# Tuning a nanobody against a HEPN domain protein

A tyrosine sits on one helix of this target, a HEPN domain-containing protein from Enterobacterales, amid a patch of mixed charged and nonpolar side chains. Here a script mutates a nanobody modelled against that patch, building each variant on the best design so far, the parent sequence. Every structure and every effect on binding is computed, and none is measured.

Target: MTIESTDFLRSSEHCLLLDEEVGFRNAVSRAYYAMFHKAGETLESVPCADHNHHANLINYMQGRLGVPVEKISASRLKILAYDLRQMRQARNEADYRLSESKINANVAKEAILTAQHFFKRIS

Starting nanobody: DVQLVESGGGLVQPGGSLRLSCAASESISRFFRMAWYRQGPGEQRELVAVIGLFGITYYADSVKGRFTISRDNAKNMVYLLMSNLRPEDTAVYYCNRFEEEPWGQGTQVTVSS

Residues are numbered sequentially along each chain, without an antibody numbering scheme. In the starting model, the nanobody's CDR2 lies along the target's Tyr82, CDR1 reaches from Asp83 to Glu110, and CDR3 meets Glu110, Thr114, His117 and Arg121.

1. F32I in CDR1 and F54P in CDR2 are predicted to weaken binding greatly. The nanobody's Phe32 spans the target's Gln86, Met87, Ala90, Val107, Glu110 and Ala111, whereas isoleucine reaches only Glu110. Proline gives up Phe54's packing on the target's Gln89, Ala90 and Glu93, and the pose shifts. Losing both broad rings probably leaves too little nonpolar contact.

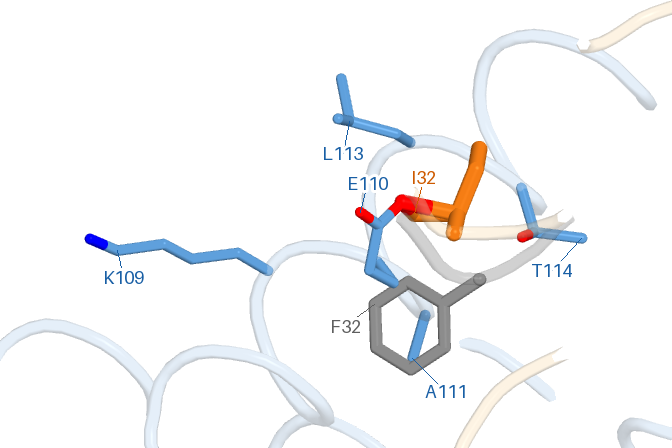
F32I near the target's Glu110, Ala111 and Thr114, with the old binder laid onto the new pose, the old side chain gray, the new one orange and target residues blue. Here and below, any dashes link polar atoms that lie close in one sampled model; the text goes by what most predictions agree on, which may be fewer bonds.

2. With T57A and Y58E in CDR2, predicted affinity is about the same. Glu58 still rests on the target's Tyr82 and forms a salt bridge with Arg85, while Ala57 drops threonine's faint contacts. The nanobody's Phe54 and Ile56 lose some packing, which may cancel the benefit of the charge pair. Neither mutation is kept.

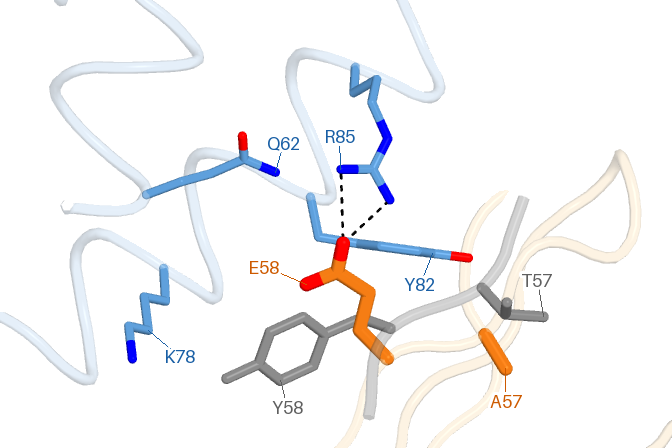
Y58E and T57A beside the target's Lys78, Tyr82 and Arg85.

3. R30S in CDR1 and T57R in CDR2 are expected to help. Serine keeps the packing on the target's Asn106 and Val107 but loses the salt bridge to Glu110. Arg57, like threonine, only grazes the target's Tyr82 and Arg85. The contacts do not explain the gain, though they suggest that this bridge is dispensable. Both mutations enter the parent sequence.

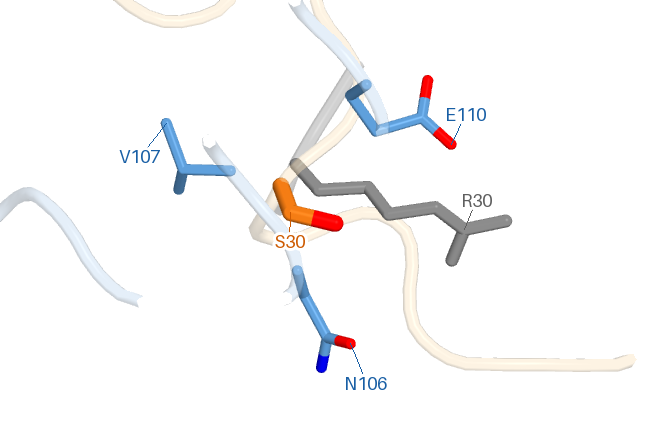
R30S with the target's Asn106, Val107 and Glu110.

4. V50L and F54A, both in CDR2, are predicted to strengthen binding. Leucine packs on the target's Tyr82 as valine does, offering a longer nonpolar chain to the ring. Ala54 merely brushes Gln86 and Gln89, surrendering phenylalanine's packing, while the nanobody's Arg33 gains contact with the target's His117. A subtly better fit could be responsible, but neither mutation can claim it alone. Both carry forward.

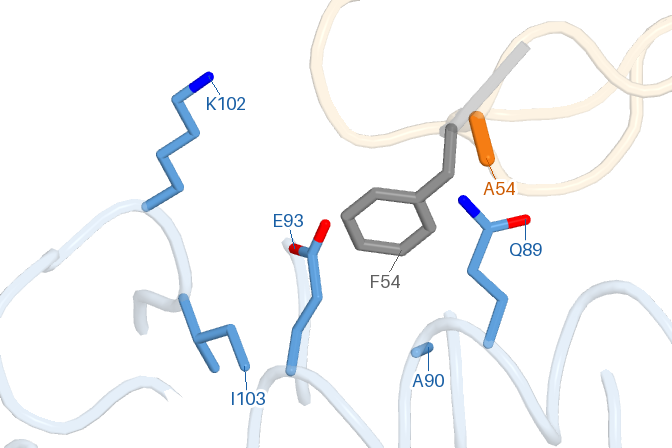
F54A facing the target's Gln89, Ala90 and Glu93.

5. Combining I56M in CDR2 with E99D in CDR3 gives much lower predicted affinity. In the parent sequence, Ile56 packs on the target's Tyr82 and Gln86 and makes a backbone hydrogen bond to Tyr82, while Glu99 pairs with Arg121. The variant has no reliable pose, so the effect of these modest changes cannot be traced. It is set aside.

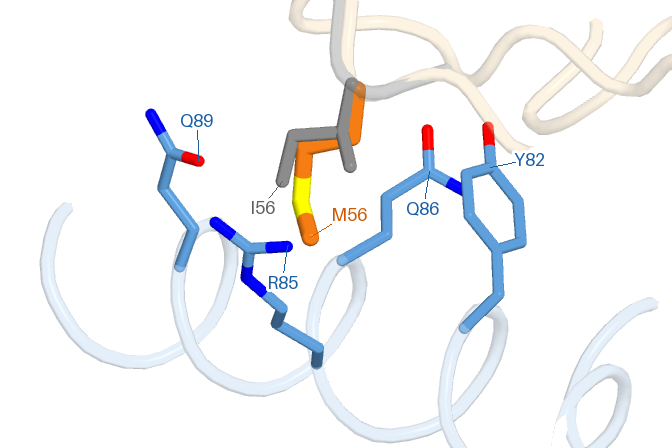
I56M near the target's Tyr82, Arg85, Gln86 and Gln89, with the variant laid onto the earlier pose.

6. A54F with E99D leaves predicted affinity essentially unchanged. The restored ring covers the target's Gln89, Ala90 and Glu93 again. Aspartate, one carbon shorter than glutamate, hardly reaches the target's Arg121, and the salt bridge disappears, as do minor contacts with His117 and Lys78. Gains and losses may balance, and the parent sequence stays.

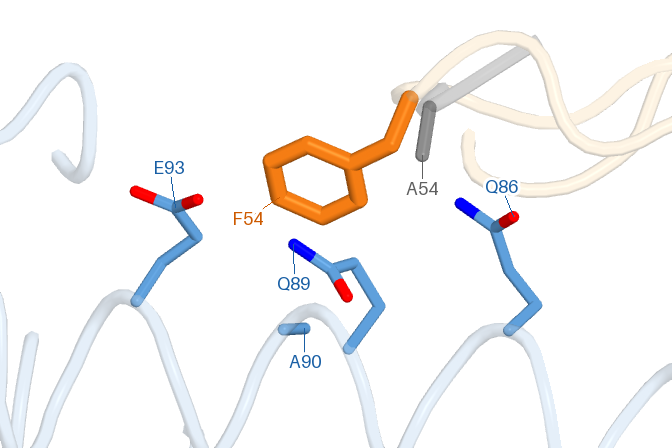
A54F against the target's Gln86, Gln89, Ala90 and Glu93.

7. G52S and A54F in CDR2 are expected to hurt. Ser52 keeps glycine's backbone hydrogen bond to the target's Tyr82 and adds packing on Gln86, while Phe54 reaches Gln89 and Ala90. However, the nanobody's Leu53 loses its backbone hydrogen bond to Gln86, and contacts with His117 and Lys78 go too. Even a small side chain at 52 may crowd this loop.

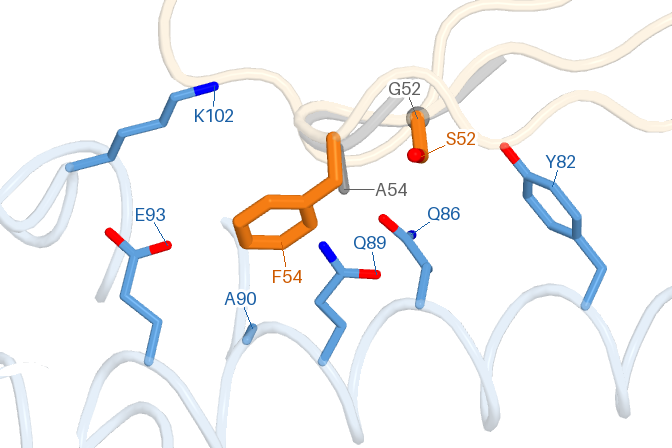
A54F and G52S around the target's Tyr82, Gln86, Gln89 and Ala90.

8. F32S in CDR1 and L53R in CDR2 are predicted to weaken binding severely. No dependable pose emerges. In the parent sequence, both positions make backbone hydrogen bonds to the target's Gln86, and Phe32 covers the patch around Met87. Serine is probably too small and polar to replace that ring, though arginine's added charge could also contribute.

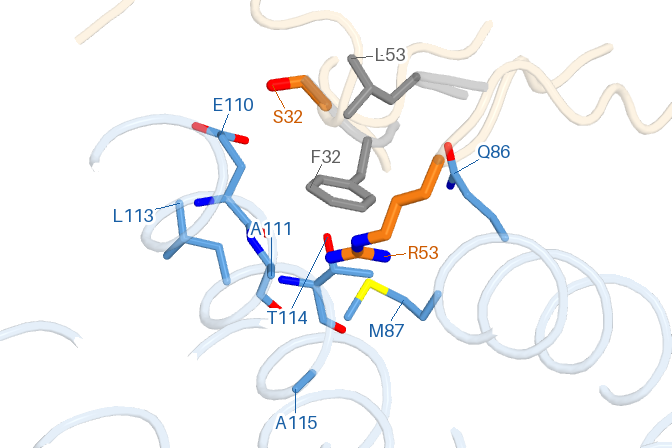
F32S and L53R near the target's Gln86, Met87, Glu110 and Ala111, with the variant laid onto the earlier pose.

9. For L50K in CDR2 plus F98M in CDR3, predicted affinity is far lower. Lys50 keeps the contact with the target's Tyr82 and adds a salt bridge to Asp83. Met98 retains the target's Leu113 and His117 but loses Thr114, and new backbone hydrogen bonds form to His117 and Arg121. These polar gains may not repay the cost of tucking a charge into the interface and removing a flat ring.

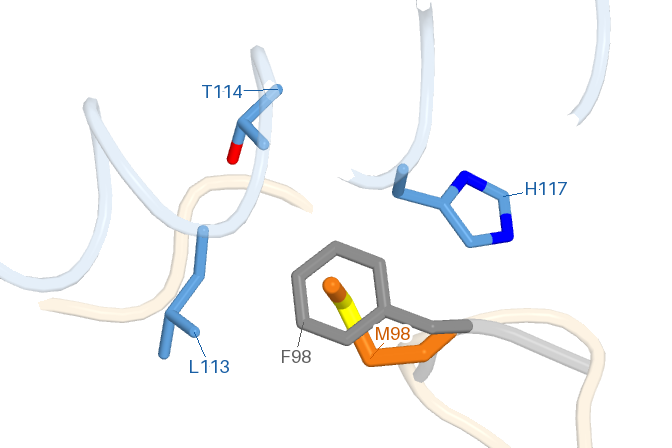
F98M with the target's Leu113, Thr114 and His117.

10. Y58F in CDR2 and F98W in CDR3 are expected to hurt badly. Without its hydroxyl, residue 58 keeps the target's Tyr82 but loses Lys78 and Ile79. Tryptophan touches only His117, where phenylalanine also covers Leu113 and Thr114, so the bigger ring may fit poorly. CDR1 contacts rearrange too, with Phe32 letting go of the target's Gln86.

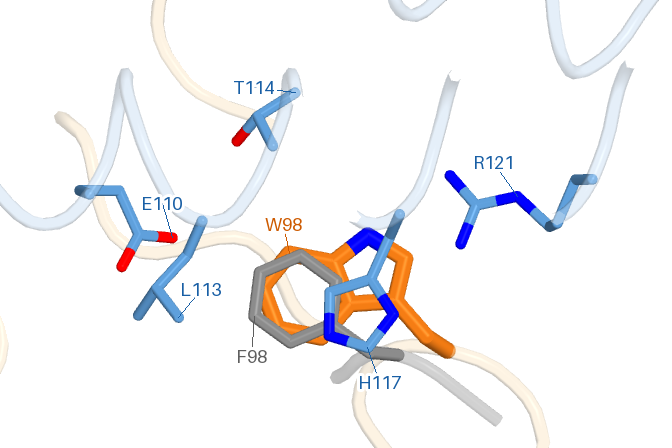
F98W beside the target's Leu113, Thr114, His117 and Arg121.

11. Pairing Y58F with R97Y in CDR3 is predicted to weaken binding sharply. Phe58 holds the target's Lys78 and Tyr82 but loses Ile79. Neutral Tyr97 only skims the target's Glu110, with which arginine forms a salt bridge, and the nanobody's Phe32 again parts from Gln86. The missing charge pair is a plausible cause, but Y58F may share the responsibility.

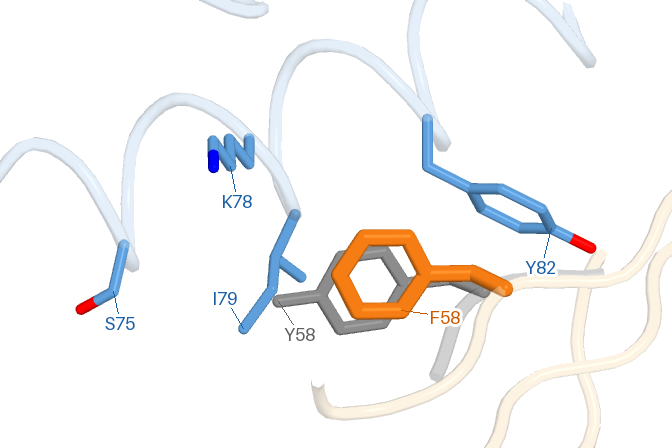
Y58F near the target's Ser75, Lys78, Ile79 and Tyr82.

12. R33N in CDR1 and F98V in CDR3 bring much lower predicted affinity. The model cannot place this variant with confidence. In the parent sequence, Arg33 pairs with the target's Asp83, and both Arg33 and Phe98 lean on His117. The replacements are shorter and asparagine is uncharged, so both supports are probably compromised.

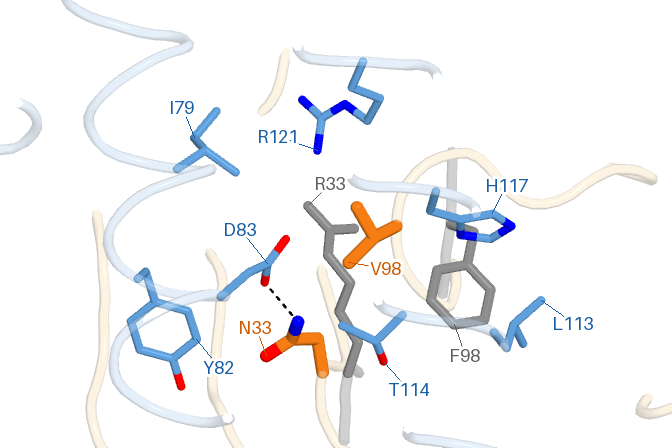
R33N and F98V with the target's Asp83, Leu113, Thr114 and His117.

13. S30Y and R33F, both in CDR1, are expected to hurt greatly. Again the pose is uncertain. Tyrosine adds bulk where serine rests on the target's Asn106 and Val107, and phenylalanine cannot offer Asp83 a positive partner. Either could disrupt the fit.

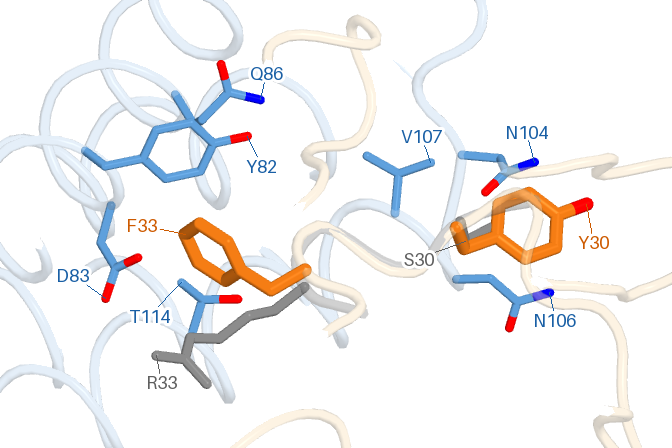
R33F and S30Y near the target's Asp83, Gln86, Asn106 and Val107.

14. With S30D and R33Y at the same positions, predicted affinity is far lower. There is no trustworthy pose to inspect. Tyrosine can donate a hydrogen bond but lacks arginine's charge for the target's Asp83, and Asp30 may put a negative charge uncomfortably near the target's Glu110.

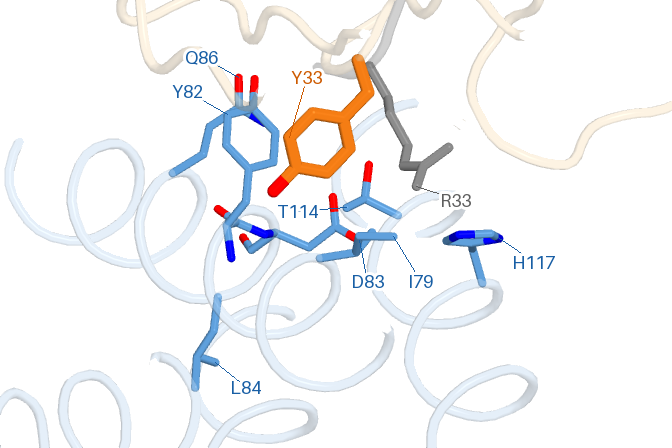
R33Y near the target's Tyr82, Asp83 and His117, with the variant laid onto the earlier pose.

15. S30L in CDR1 and R57H in CDR2 are predicted to weaken binding. Leucine keeps serine's contact with the target's Val107 but loses Asn106, while His57 grazes Tyr82 just as arginine does. A larger nonpolar group may suit this partly polar spot less well, although the contact changes are too small to settle it.

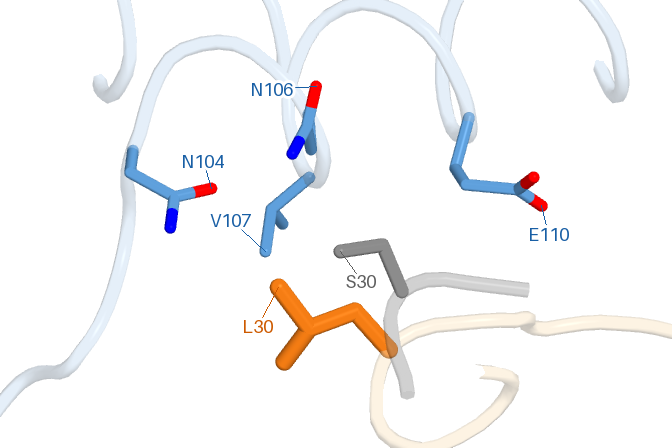
S30L by the target's Asn104, Asn106, Val107 and Glu110.

16. A54F and I56M together in CDR2 give higher predicted affinity. Phe54 regains the target's Gln89, Ala90 and Glu93. Met56 preserves the backbone hydrogen bond to Tyr82 and the packing on Tyr82 and Gln86, and its longer, flexible chain also reaches Arg85. Each mutation has appeared with other partners without a gain, so context seems to matter. This becomes the parent sequence.

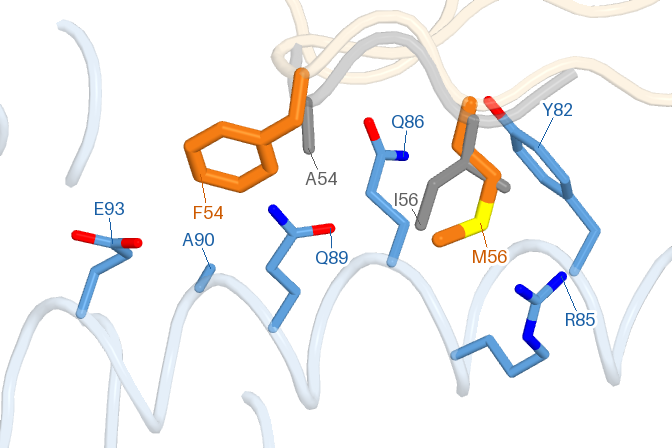
I56M and A54F along the target's Tyr82, Arg85, Gln86, Gln89, Ala90 and Glu93.

17. F32Y in CDR1 with F98T in CDR3 is expected to hurt. Tyr32 keeps all of phenylalanine's contacts and adds a hydrogen bond to the backbone of the target's Val107. Thr98 retains a backbone hydrogen bond to His117 but no longer packs on Leu113, Thr114 or His117, and the nanobody's Arg33 and Tyr58 also lose packing. The missing ring at 98 is the likelier cause.

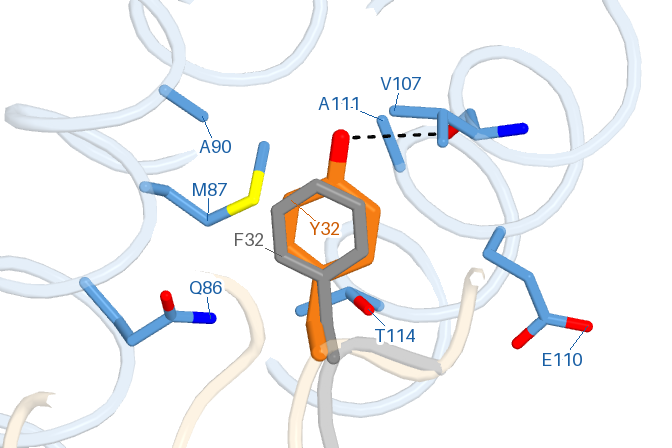
F32Y among the target's Gln86, Met87, Ala90, Val107, Glu110 and Ala111.

18. F31V and R33Q in CDR1 are predicted to weaken binding by a wide margin. Valine scarcely touches the target's Glu110, on which Phe31 packs. Gln33 trades the salt bridge to Asp83 for a hydrogen bond and loses His117, while the nanobody's Glu99 separates from the target's Arg121. A neutral amide seems a poor substitute for arginine, though the lost ring may matter too.

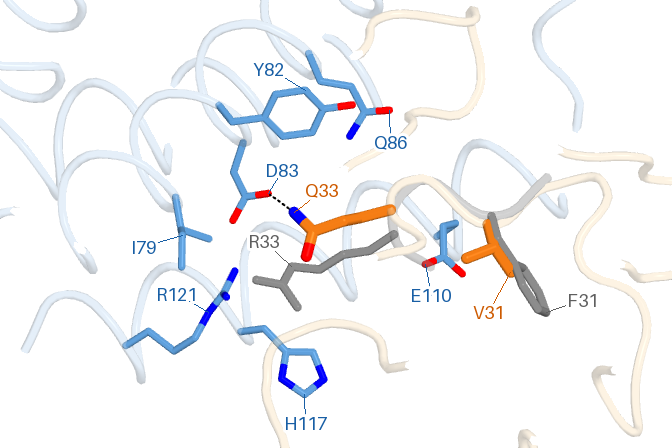
R33Q and F31V with the target's Asp83, Glu110, His117 and Arg121.

The best design is variant 16, with much higher predicted affinity than the start and a confidently modelled interface. It carries R30S, V50L, I56M and T57R, and position 54 is back to phenylalanine.

Final nanobody: DVQLVESGGGLVQPGGSLRLSCAASESISSFFRMAWYRQGPGEQRELVALIGLFGMRYYADSVKGRFTISRDNAKNMVYLLMSNLRPEDTAVYYCNRFEEEPWGQGTQVTVSS

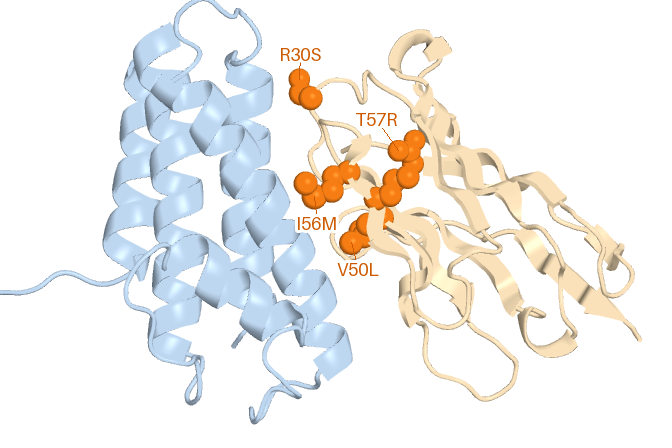
The final complex, with the target pale blue, the nanobody pale orange and side chains that differ from the start as orange spheres.

What does this target want? Because the mutations come in pairs, each preference is an inference. The predictions favor an aromatic ring at nanobody position 32 over the target's Met87, Ala90 and Val107, and phenylalanine at 98 against Leu113, Thr114 and His117. They also favor Arg33 opposite the target's Asp83 and Arg97 opposite Glu110, with Glu99 long enough to reach Arg121.

Around the target's Tyr82, the favored nanobody residues are nonpolar Leu50, Gly52 with no side chain, and Tyr58. Met56 does well alongside Phe54, although the ring at 54 is not always needed. Small, polar serine suits position 30.

The predictions argue against removing the charge at 33, shrinking 32, replacing Phe98 with anything tried here, or putting lysine at 50. An extra salt bridge or hydrogen bond is not enough when it comes with lost packing.